# A nanobody against a mixed polar and hydrophobic face of nitrate reductase

This site asks a binder to do two things at once: cover exposed hydrophobic side chains, and accommodate the polar groups between them, which give up water when they are buried. The target is a cyanobacterial nitrate reductase sequence, possibly a single domain of the enzyme, and the site runs from its N-terminal loop across a set of strands.

Target sequence: MDFFSRTNLKADSAKVKQIKTWLTETLSLDETVTISLNQLTCHEPGCPPIETAIVIMEEAPKQYKIHKSIAEIERTDIEQLIEQ

Starting nanobody, 120 residues: ELQLVESGGGLVQAGGSLTVSCAASGDIGVIFISGWSRQAPGKERELVAEITTFGSTLYADTVKGRFTISRDNAKNTLYLQMNSLKPEDTAMYYCAALTVFVLDEFLDHWGQGTQVTVSG

This is the structural model for those sequences.
Amino acid sequence: MDFFSRTNLKADSAKVKQIKTWLTETLSLDETVTISLNQLTCHEPGCPPIETAIVIMEEAPKQYKIHKSIAEIERTDIEQLIEQ
Amino acid sequence: ELQLVESGGGLVQAGGSLTVSCAASGDIGVIFISGWSRQAPGKERELVAEITTFGSTLYADTVKGRFTISRDNAKNTLYLQMNSLKPEDTAMYYCAALTVFVLDEFLDHWGQGTQVTVSG
């Protein structure tokens, strides 16, 4: 199914692993917690064209949004999730 | 495995309204995007409406302003409210979902469909 928000933009696997490490450290996650990173096309006014959805699969899944592609995410973007 | 079951289809007069529902059950995981597609006889299946995990909604131009997608996370149910129905809206309506589990890979799921017939 080719949903409107589905993107074909691919992410570097090393960058994905780096972001997951930052998340685990910043949120003090157990190593067994599954983290998913997926990119969406953002269609809202004023939104950058690509955004990243972060899903952390604990007892209740937690979701975060970063208005950057995976390639553009830096450690400070991850650290700012605590303030949300 | 995720199972999607549509309901609420039927026969309706042109200008009328109808709500179709899609119940999700089984191993749901995280539904990243869900939506409705439709297929009329002799035509290709087309995406009608979608809603993302963050609540953003998008519609095909042919239904914009008339159809509203929504979901009830407590019931794991997706809805499509169809207003101002036209004979051209007659189709089999399919629920679809894109899920995320492990390895950052999307998994596609489809229901069996519910028939909507607009007479008129």
């Amino acid at each position: 199914m080719d949903f409107f928000s589905r993107t074909n933009l691919k992410a570097d696997s090393a960058k994905v692993k780096q972001i997951k490490t930052w998340l685990t450290e910043t949120l003090s996650l157990d190593e067994t917690v599954t983290i998913s990173l997926n990119q969406l096309t953002c269609h809202e006014p004023g939104c950058p064209p690509i955004e990243t959805a972060i899903v952390i699969m604990e007892e209740a899944p937690k979701q975060y949004k970063i208005h950057k592609s995976i390639a553009e995410i830096e450690r400070t973007d991850i650290e700012q999730l605590i303030e949300q | 495995e995720l199972q999607l079951v549509e309901s609420g289809g039927g026969l309706v007069q042109a200008g009328g309204s109808l709500t179709v529902s899609c119940a999700a059950s089984g191993d749901i995981g995280v539904i990243f995007i869900s939506g409705w597609s439709r297929q009329a006889p002799g035509k290709e299946r087309e995406l009608v409406a979608e809603i993302t995990t963050f609540g953003s909604t998008l519609y095909a131009d042919t239904v914009k302003g008339r159809f509203t997608i929504s979901r009830d996370n407590a019931k794991n149910t997706l809805y499509l409210q169809m207003n101002s129905l036209k004979p051209e809206d007659t189709a089999m309506y399919y629920c679809a979902a894109l899920t995320v589990f492990v390895l950052d890979e999307f998994l596609d799921h489809w229901g069996q469909g519910t028939q909507v017939t607009v007479s008129g």

Numbering is sequential along each chain and follows no antibody scheme. All structures and binding outcomes here come from computation, with no experimental measurement behind them. Each mutant makes replacements in the nanobody, starting from the running best, and is compared with that design.

## CDR3 and CDR1 over the strands

F101→Y adds a hydroxyl to a CDR3 ring that only grazes target M57. The replacement is predicted to be neutral and is not kept. Tyrosine makes the same marginal contact, which suggests that the hydroxyl finds little to do here.

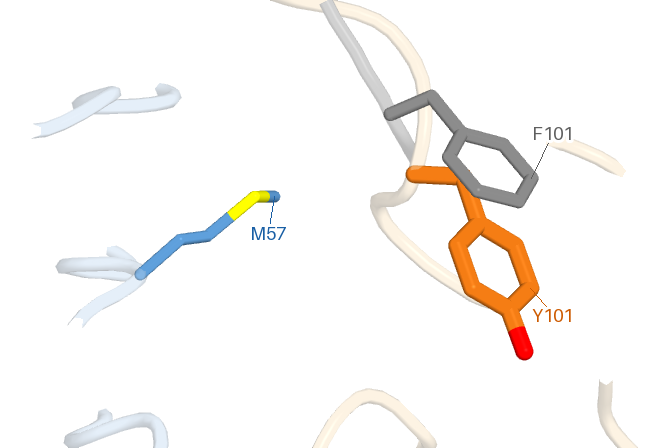
F101→Y beside target M57, with the old side chain in gray, the new one in orange and the target in blue. The close-ups each come from a single predicted structure, whose polar contacts are dashed; a bond that most other predictions lack is treated as absent in the text.

F32→Y + I33→F enlarges two CDR1 neighbours. F32 lies against target N38, L40 and A53, while I33 bridges target F3, S5 and L40. The mutant ranks lower. Y32 hydrogen-bonds to target S36 and N38, and F33 also reaches target R6. The extra bulk or the buried hydroxyl may cost more than these contacts return, but the two replacements cannot be separated.

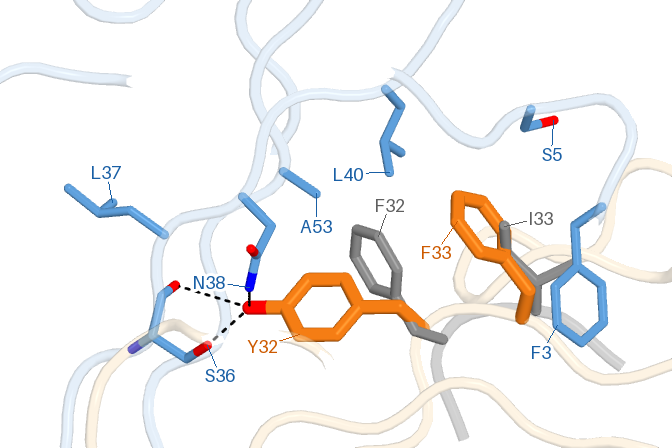
F32→Y + I33→F among target F3, S5, S36, N38, L40 and A53.

## CDR2, from the N-terminal loop to the strands

E50→S shortens a CDR2 glutamate that rests on target F3 and F4 and hydrogen-bonds to the backbone of F4 and S5, as well as to the S5 side chain. The modelled interface deteriorates sharply, and no reliable binding geometry emerges. Serine is probably too short to stand in for a carboxylate that ties these groups together.

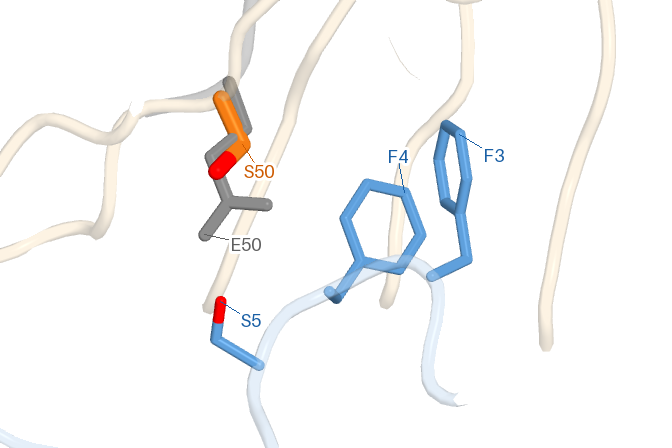
E50→S beside target F3, F4 and S5.

F54→E puts a charge in place of a CDR2 ring lying against target L40, A53, Y64 and K65. This is computed to be unfavorable, and the complex cannot be placed with confidence. The nearby lysine might seem a good partner, but any attraction apparently fails to pay for the lost hydrophobic cover.

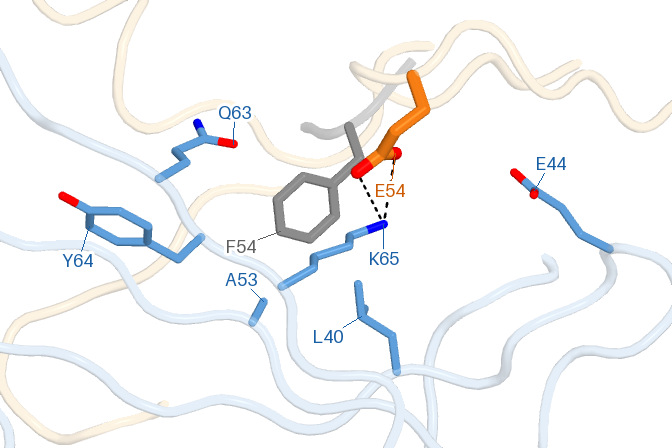
F54→E among target L40, A53, Q63, Y64 and K65.

## CDR1 around target L40

I33→Y introduces a phenol where isoleucine meets target F3, S5 and L40. It is predicted to be deleterious. Y33 keeps those partners and adds a hydrogen bond to the target S5 backbone, but binder F54 loses target Y64, and binder S56 loses its bond to target E44. The ring seems to fit at the expense of CDR2.

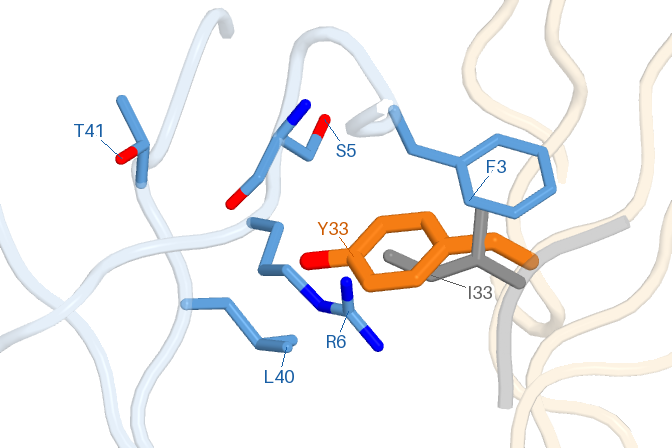
I33→Y beside target F3, S5, R6 and L40.

F32→L trades the ring on target N38, L40 and A53 for a smaller aliphatic group. The modelled interface improves, and this mutant becomes the running best. L32 retains only target N38, so the contacts alone do not explain the gain. Relief of crowding is one possibility.

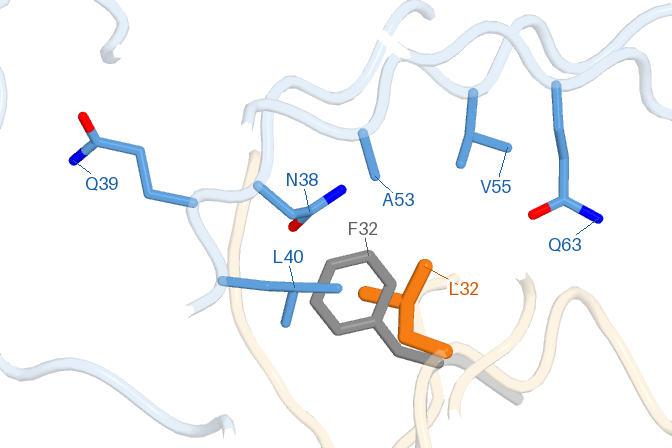
F32→L beside target N38, L40, A53 and V55.

## Along the target's N-terminal loop

L98→K + D108→K brings two positive charges into CDR3, where L98 lies on target F3 and R6, and D108 forms a salt bridge with that arginine. The pair ranks lower. The nanobody shifts: K98 meets target F4, K108 only brushes target D2, and binder I33 leaves target F3 and S5. The lost salt bridge and repulsion from R6 are plausible causes, though neither lysine is tested alone.

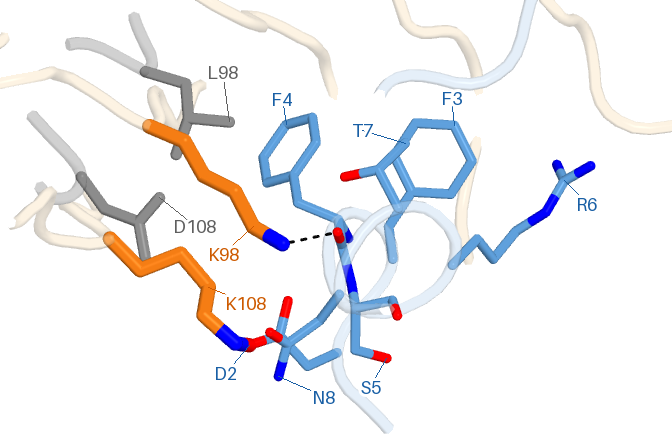
L98→K + D108→K along target D2, F3, F4, S5 and R6.

E50→Y offers an aromatic ring in place of the carboxylate bonded to target F4 and S5. It is computed to be strongly unfavorable, with no dependable model of the complex. Since both a small and a large hydroxyl-bearing residue fare badly, the position probably needs glutamate's particular reach and its ability to accept several hydrogen bonds.

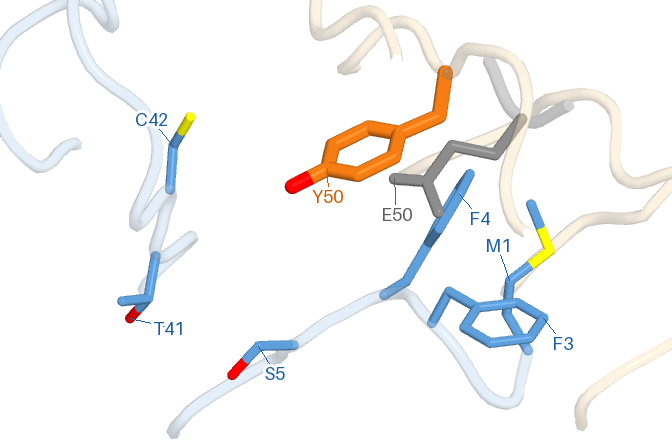
E50→Y near target M1, F3, F4 and S5.

I33→M + L58→Y changes the CDR1 contact with target F3, S5 and L40, together with a CDR2 leucine on target F4 and H43. The ranking is essentially unchanged, and neither is kept. M33 extends to target R6 and Y58 bonds to the target H43 backbone, while binder D104 loses its bond to the target L37 backbone. Gains and losses may cancel.

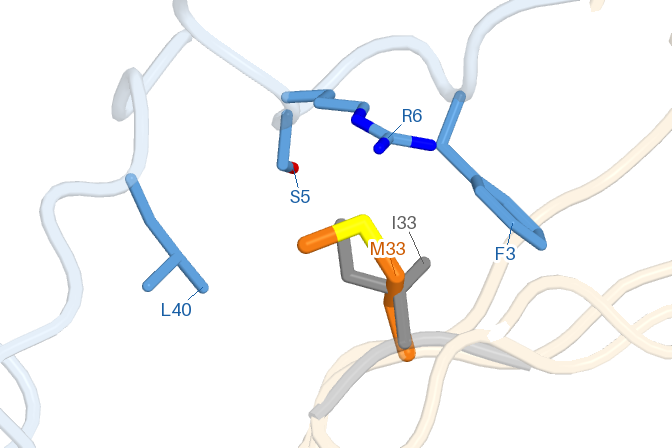
I33→M beside target F3, S5, R6 and L40.

## The strand face and its bordering loops

T53→I + F101→N removes a CDR2 hydroxyl that bonds to target Q63, along with the CDR3 ring skimming target M57. The mutant ranks far higher, and both replacements are carried forward. I53 now rests against target Q63, while N101 makes only glancing contact with target T34 and M57. Next door, binder V102 gains a backbone hydrogen bond to target T34 and settles on M57. Binder I33 also reaches target R6, although D104 loses its bond to target L37. A better seating of CDR3 may contribute, but neither replacement can take the credit alone.

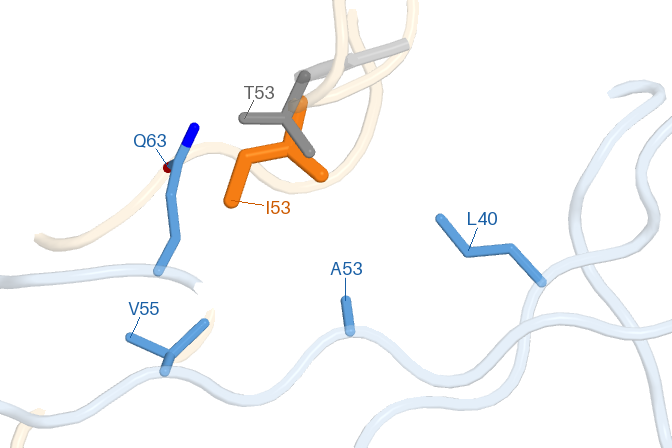
T53→I near target L40, A53, V55 and Q63.

V100→F enlarges a CDR3 valine that now sits on target S36 and M57. The modelled interface deteriorates. F100 touches target S36 and N38, while binder V102 loses target M57 and binder D104 loses a hydrogen bond to target S36. The ring probably displaces the surrounding loop.

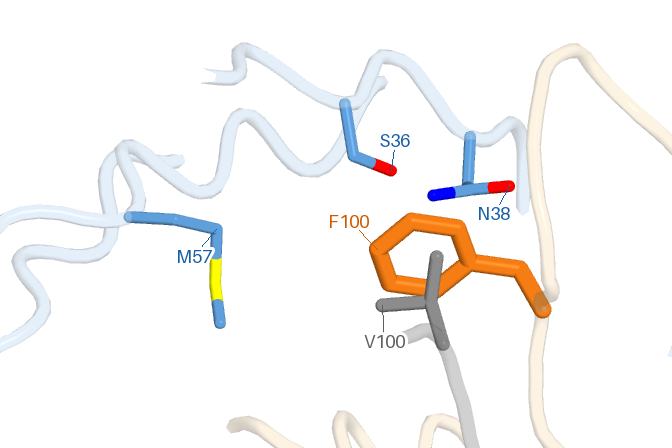
V100→F beside target S36, N38 and M57.

F106→L trims a CDR3 ring lying against target N38. This is predicted to be beneficial and joins the running best. L106 hardly reaches N38, so no new contact accounts for the result. As at binder position 32, a large ring may be a poor neighbour for this polar amide.

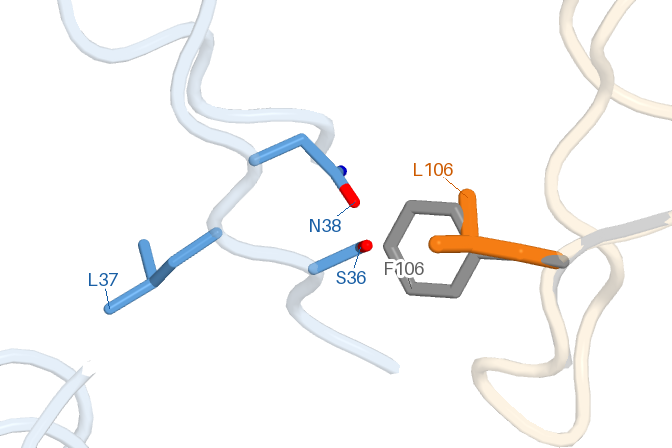
F106→L near target S36, L37 and N38.

V30→L lengthens a CDR1 side chain that touches target V55 and P61. The mutant ranks lower. Leucine keeps V55 but loses P61, suggesting that the compact valine better matches this patch.

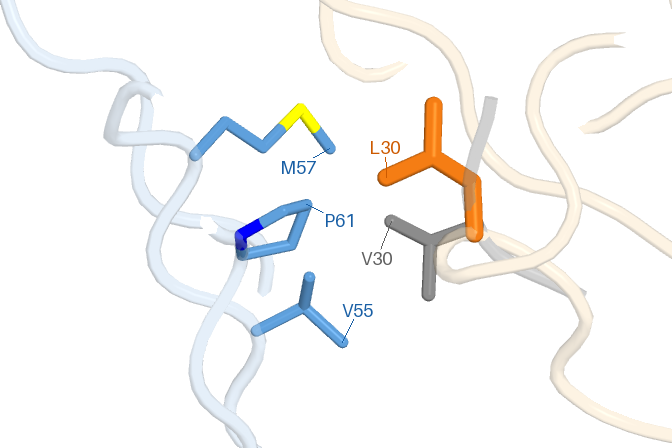
V30→L beside target V55, M57 and P61.

## Aliphatic contacts across the three CDRs

I53→L + L58→I swaps isomers at two CDR2 positions, the first against target Q63 and the second against target F4 and H43. The combination is computed to be unfavorable. Both residues keep their partners, and binder E50 adds contact with target S5, so the contacts leave the decline unexplained. Side-chain branching may matter at either position.

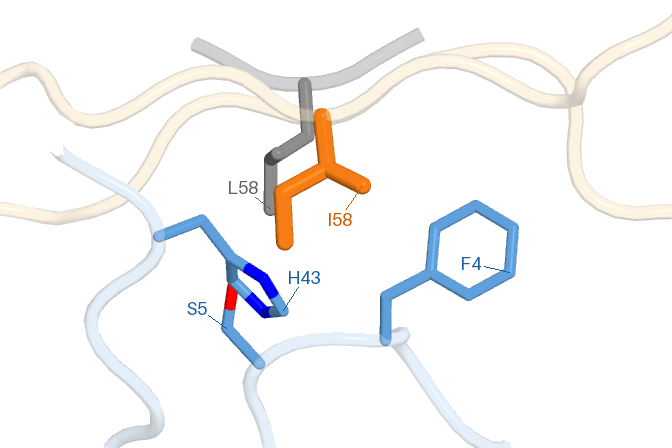
L58→I beside target F4, S5 and H43.

A97→M extends a CDR3 alanine at the fringe of target F3. The predicted effect is neutral, so alanine stays. Methionine is just as peripheral, and its extra length presumably lies outside the interface.

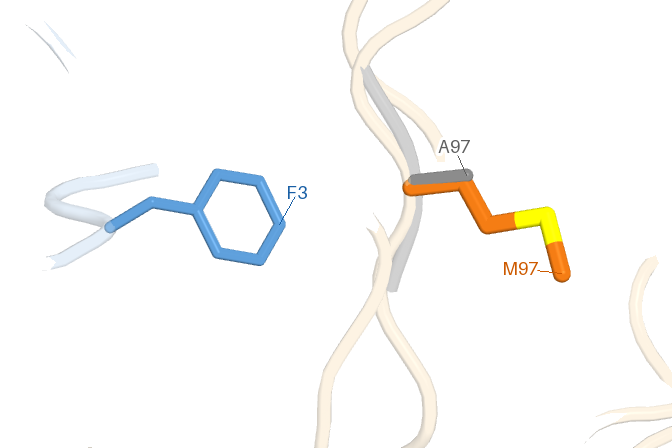
A97→M near target F3.

L32→I moves the branch point of the CDR1 residue on target N38. It ranks level with the running best, which keeps leucine. I32 adds contact with target L40, yet either aliphatic shape appears adequate.

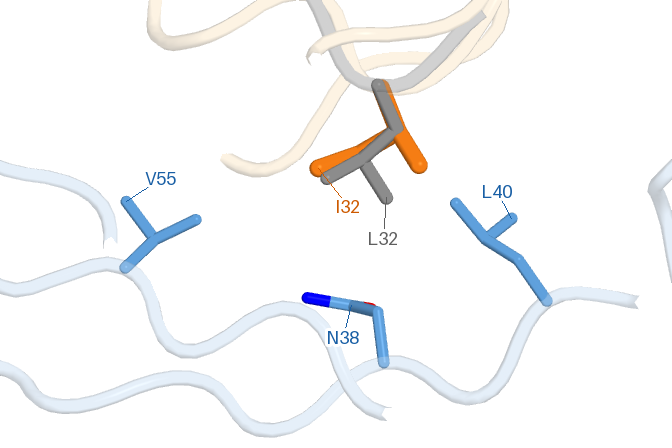
L32→I beside target N38, L40 and V55.

L58→Y, now on its own, replaces the leucine against target F4 and H43. The modelled interface holds steady, and the change is not adopted. Tyrosine keeps both partners and bonds to the H43 backbone, perhaps only repaying the hydrogen bonds to water that it displaces.

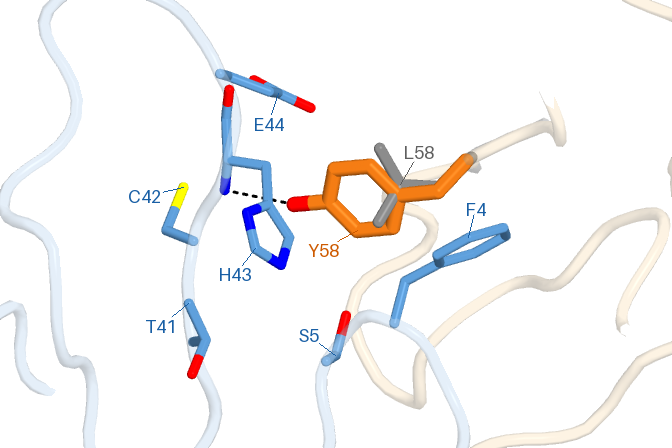
L58→Y among target F4, S5, H43 and E44.

## CDR3 beside target S36 and N38

V100→I adds one carbon to the residue on target S36 and M57. This is computed to be neutral, and valine remains. I100 preserves both contacts; binder L32 gains target L40, while binder V102 loses target M57. The position seems to accept a small increase in size more readily than a ring.

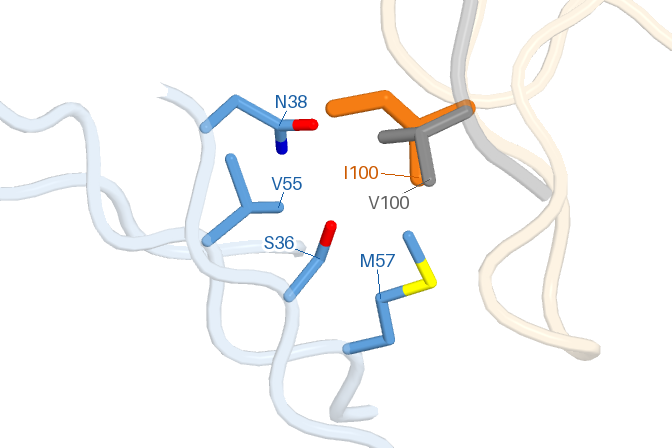
V100→I beside target S36, N38, V55 and M57.

L106→N puts an amide where leucine scarcely meets target N38. The mutant ranks about the same and is not kept. N106 hydrogen-bonds to N38 and touches target L9, while binder L98 also reaches L9 and binder D104 gains a salt bridge with target K10. The cost of stripping water from these polar groups may offset the new contacts.

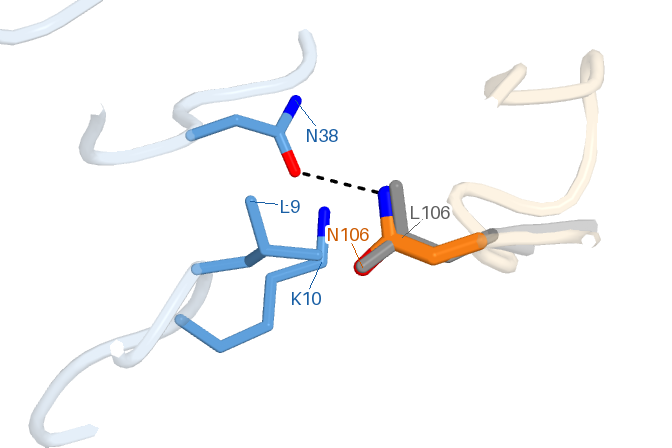
L106→N near target L9, K10 and N38.

## The whole interface

The best design overall carries F32→L + T53→I + F101→N + F106→L. It ranks far higher than the start, and its interface is predicted with confidence.

Final sequence: ELQLVESGGGLVQAGGSLTVSCAASGDIGVILISGWSRQAPGKERELVAEITIFGSTLYADTVKGRFTISRDNAKNTLYLQMNSLKPEDTAMYYCAALTVNVLDELLDHWGQGTQVTVSG

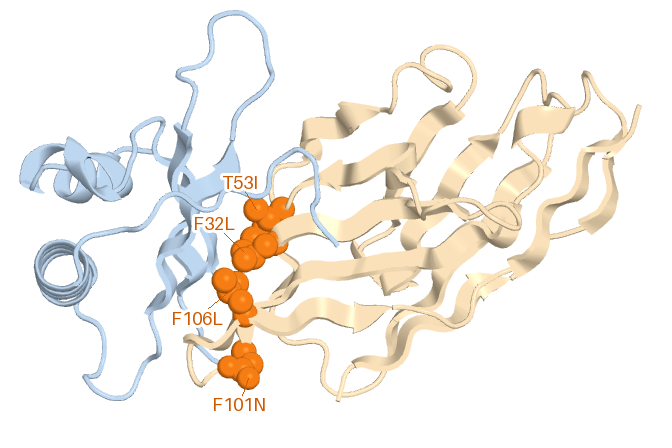
The final complex, with the target in pale blue, the nanobody in pale orange and the side chains that differ from the start as orange spheres.

At the target's N-terminal loop, the predictions favor glutamate at binder position 50, bonded to target F4 and S5. Around it, binder I33, L47, L58, L98 and W110 give hydrophobic cover to target M1, F3 and F4, and binder D108 pairs with target R6.

Over the strands, they favor the hydrophobic ring of binder F54, valine at 30, leucine or isoleucine at 32, and valine or isoleucine at 100. Position 106 does better with leucine or asparagine than with phenylalanine. Binder I53 and N101 are favored as a pair, in a model where the V102 backbone bonds to target T34 and D104 engages target K20 and S36.

The predictions argue against serine or tyrosine at binder position 50, a negative charge at 54, paired lysines near target R6, and aromatic rings at 32, 33, 100 or 106. Added hydrogen bonds do not by themselves raise the ranking: this surface appears to prefer modest side chains that leave their neighbours' contacts intact.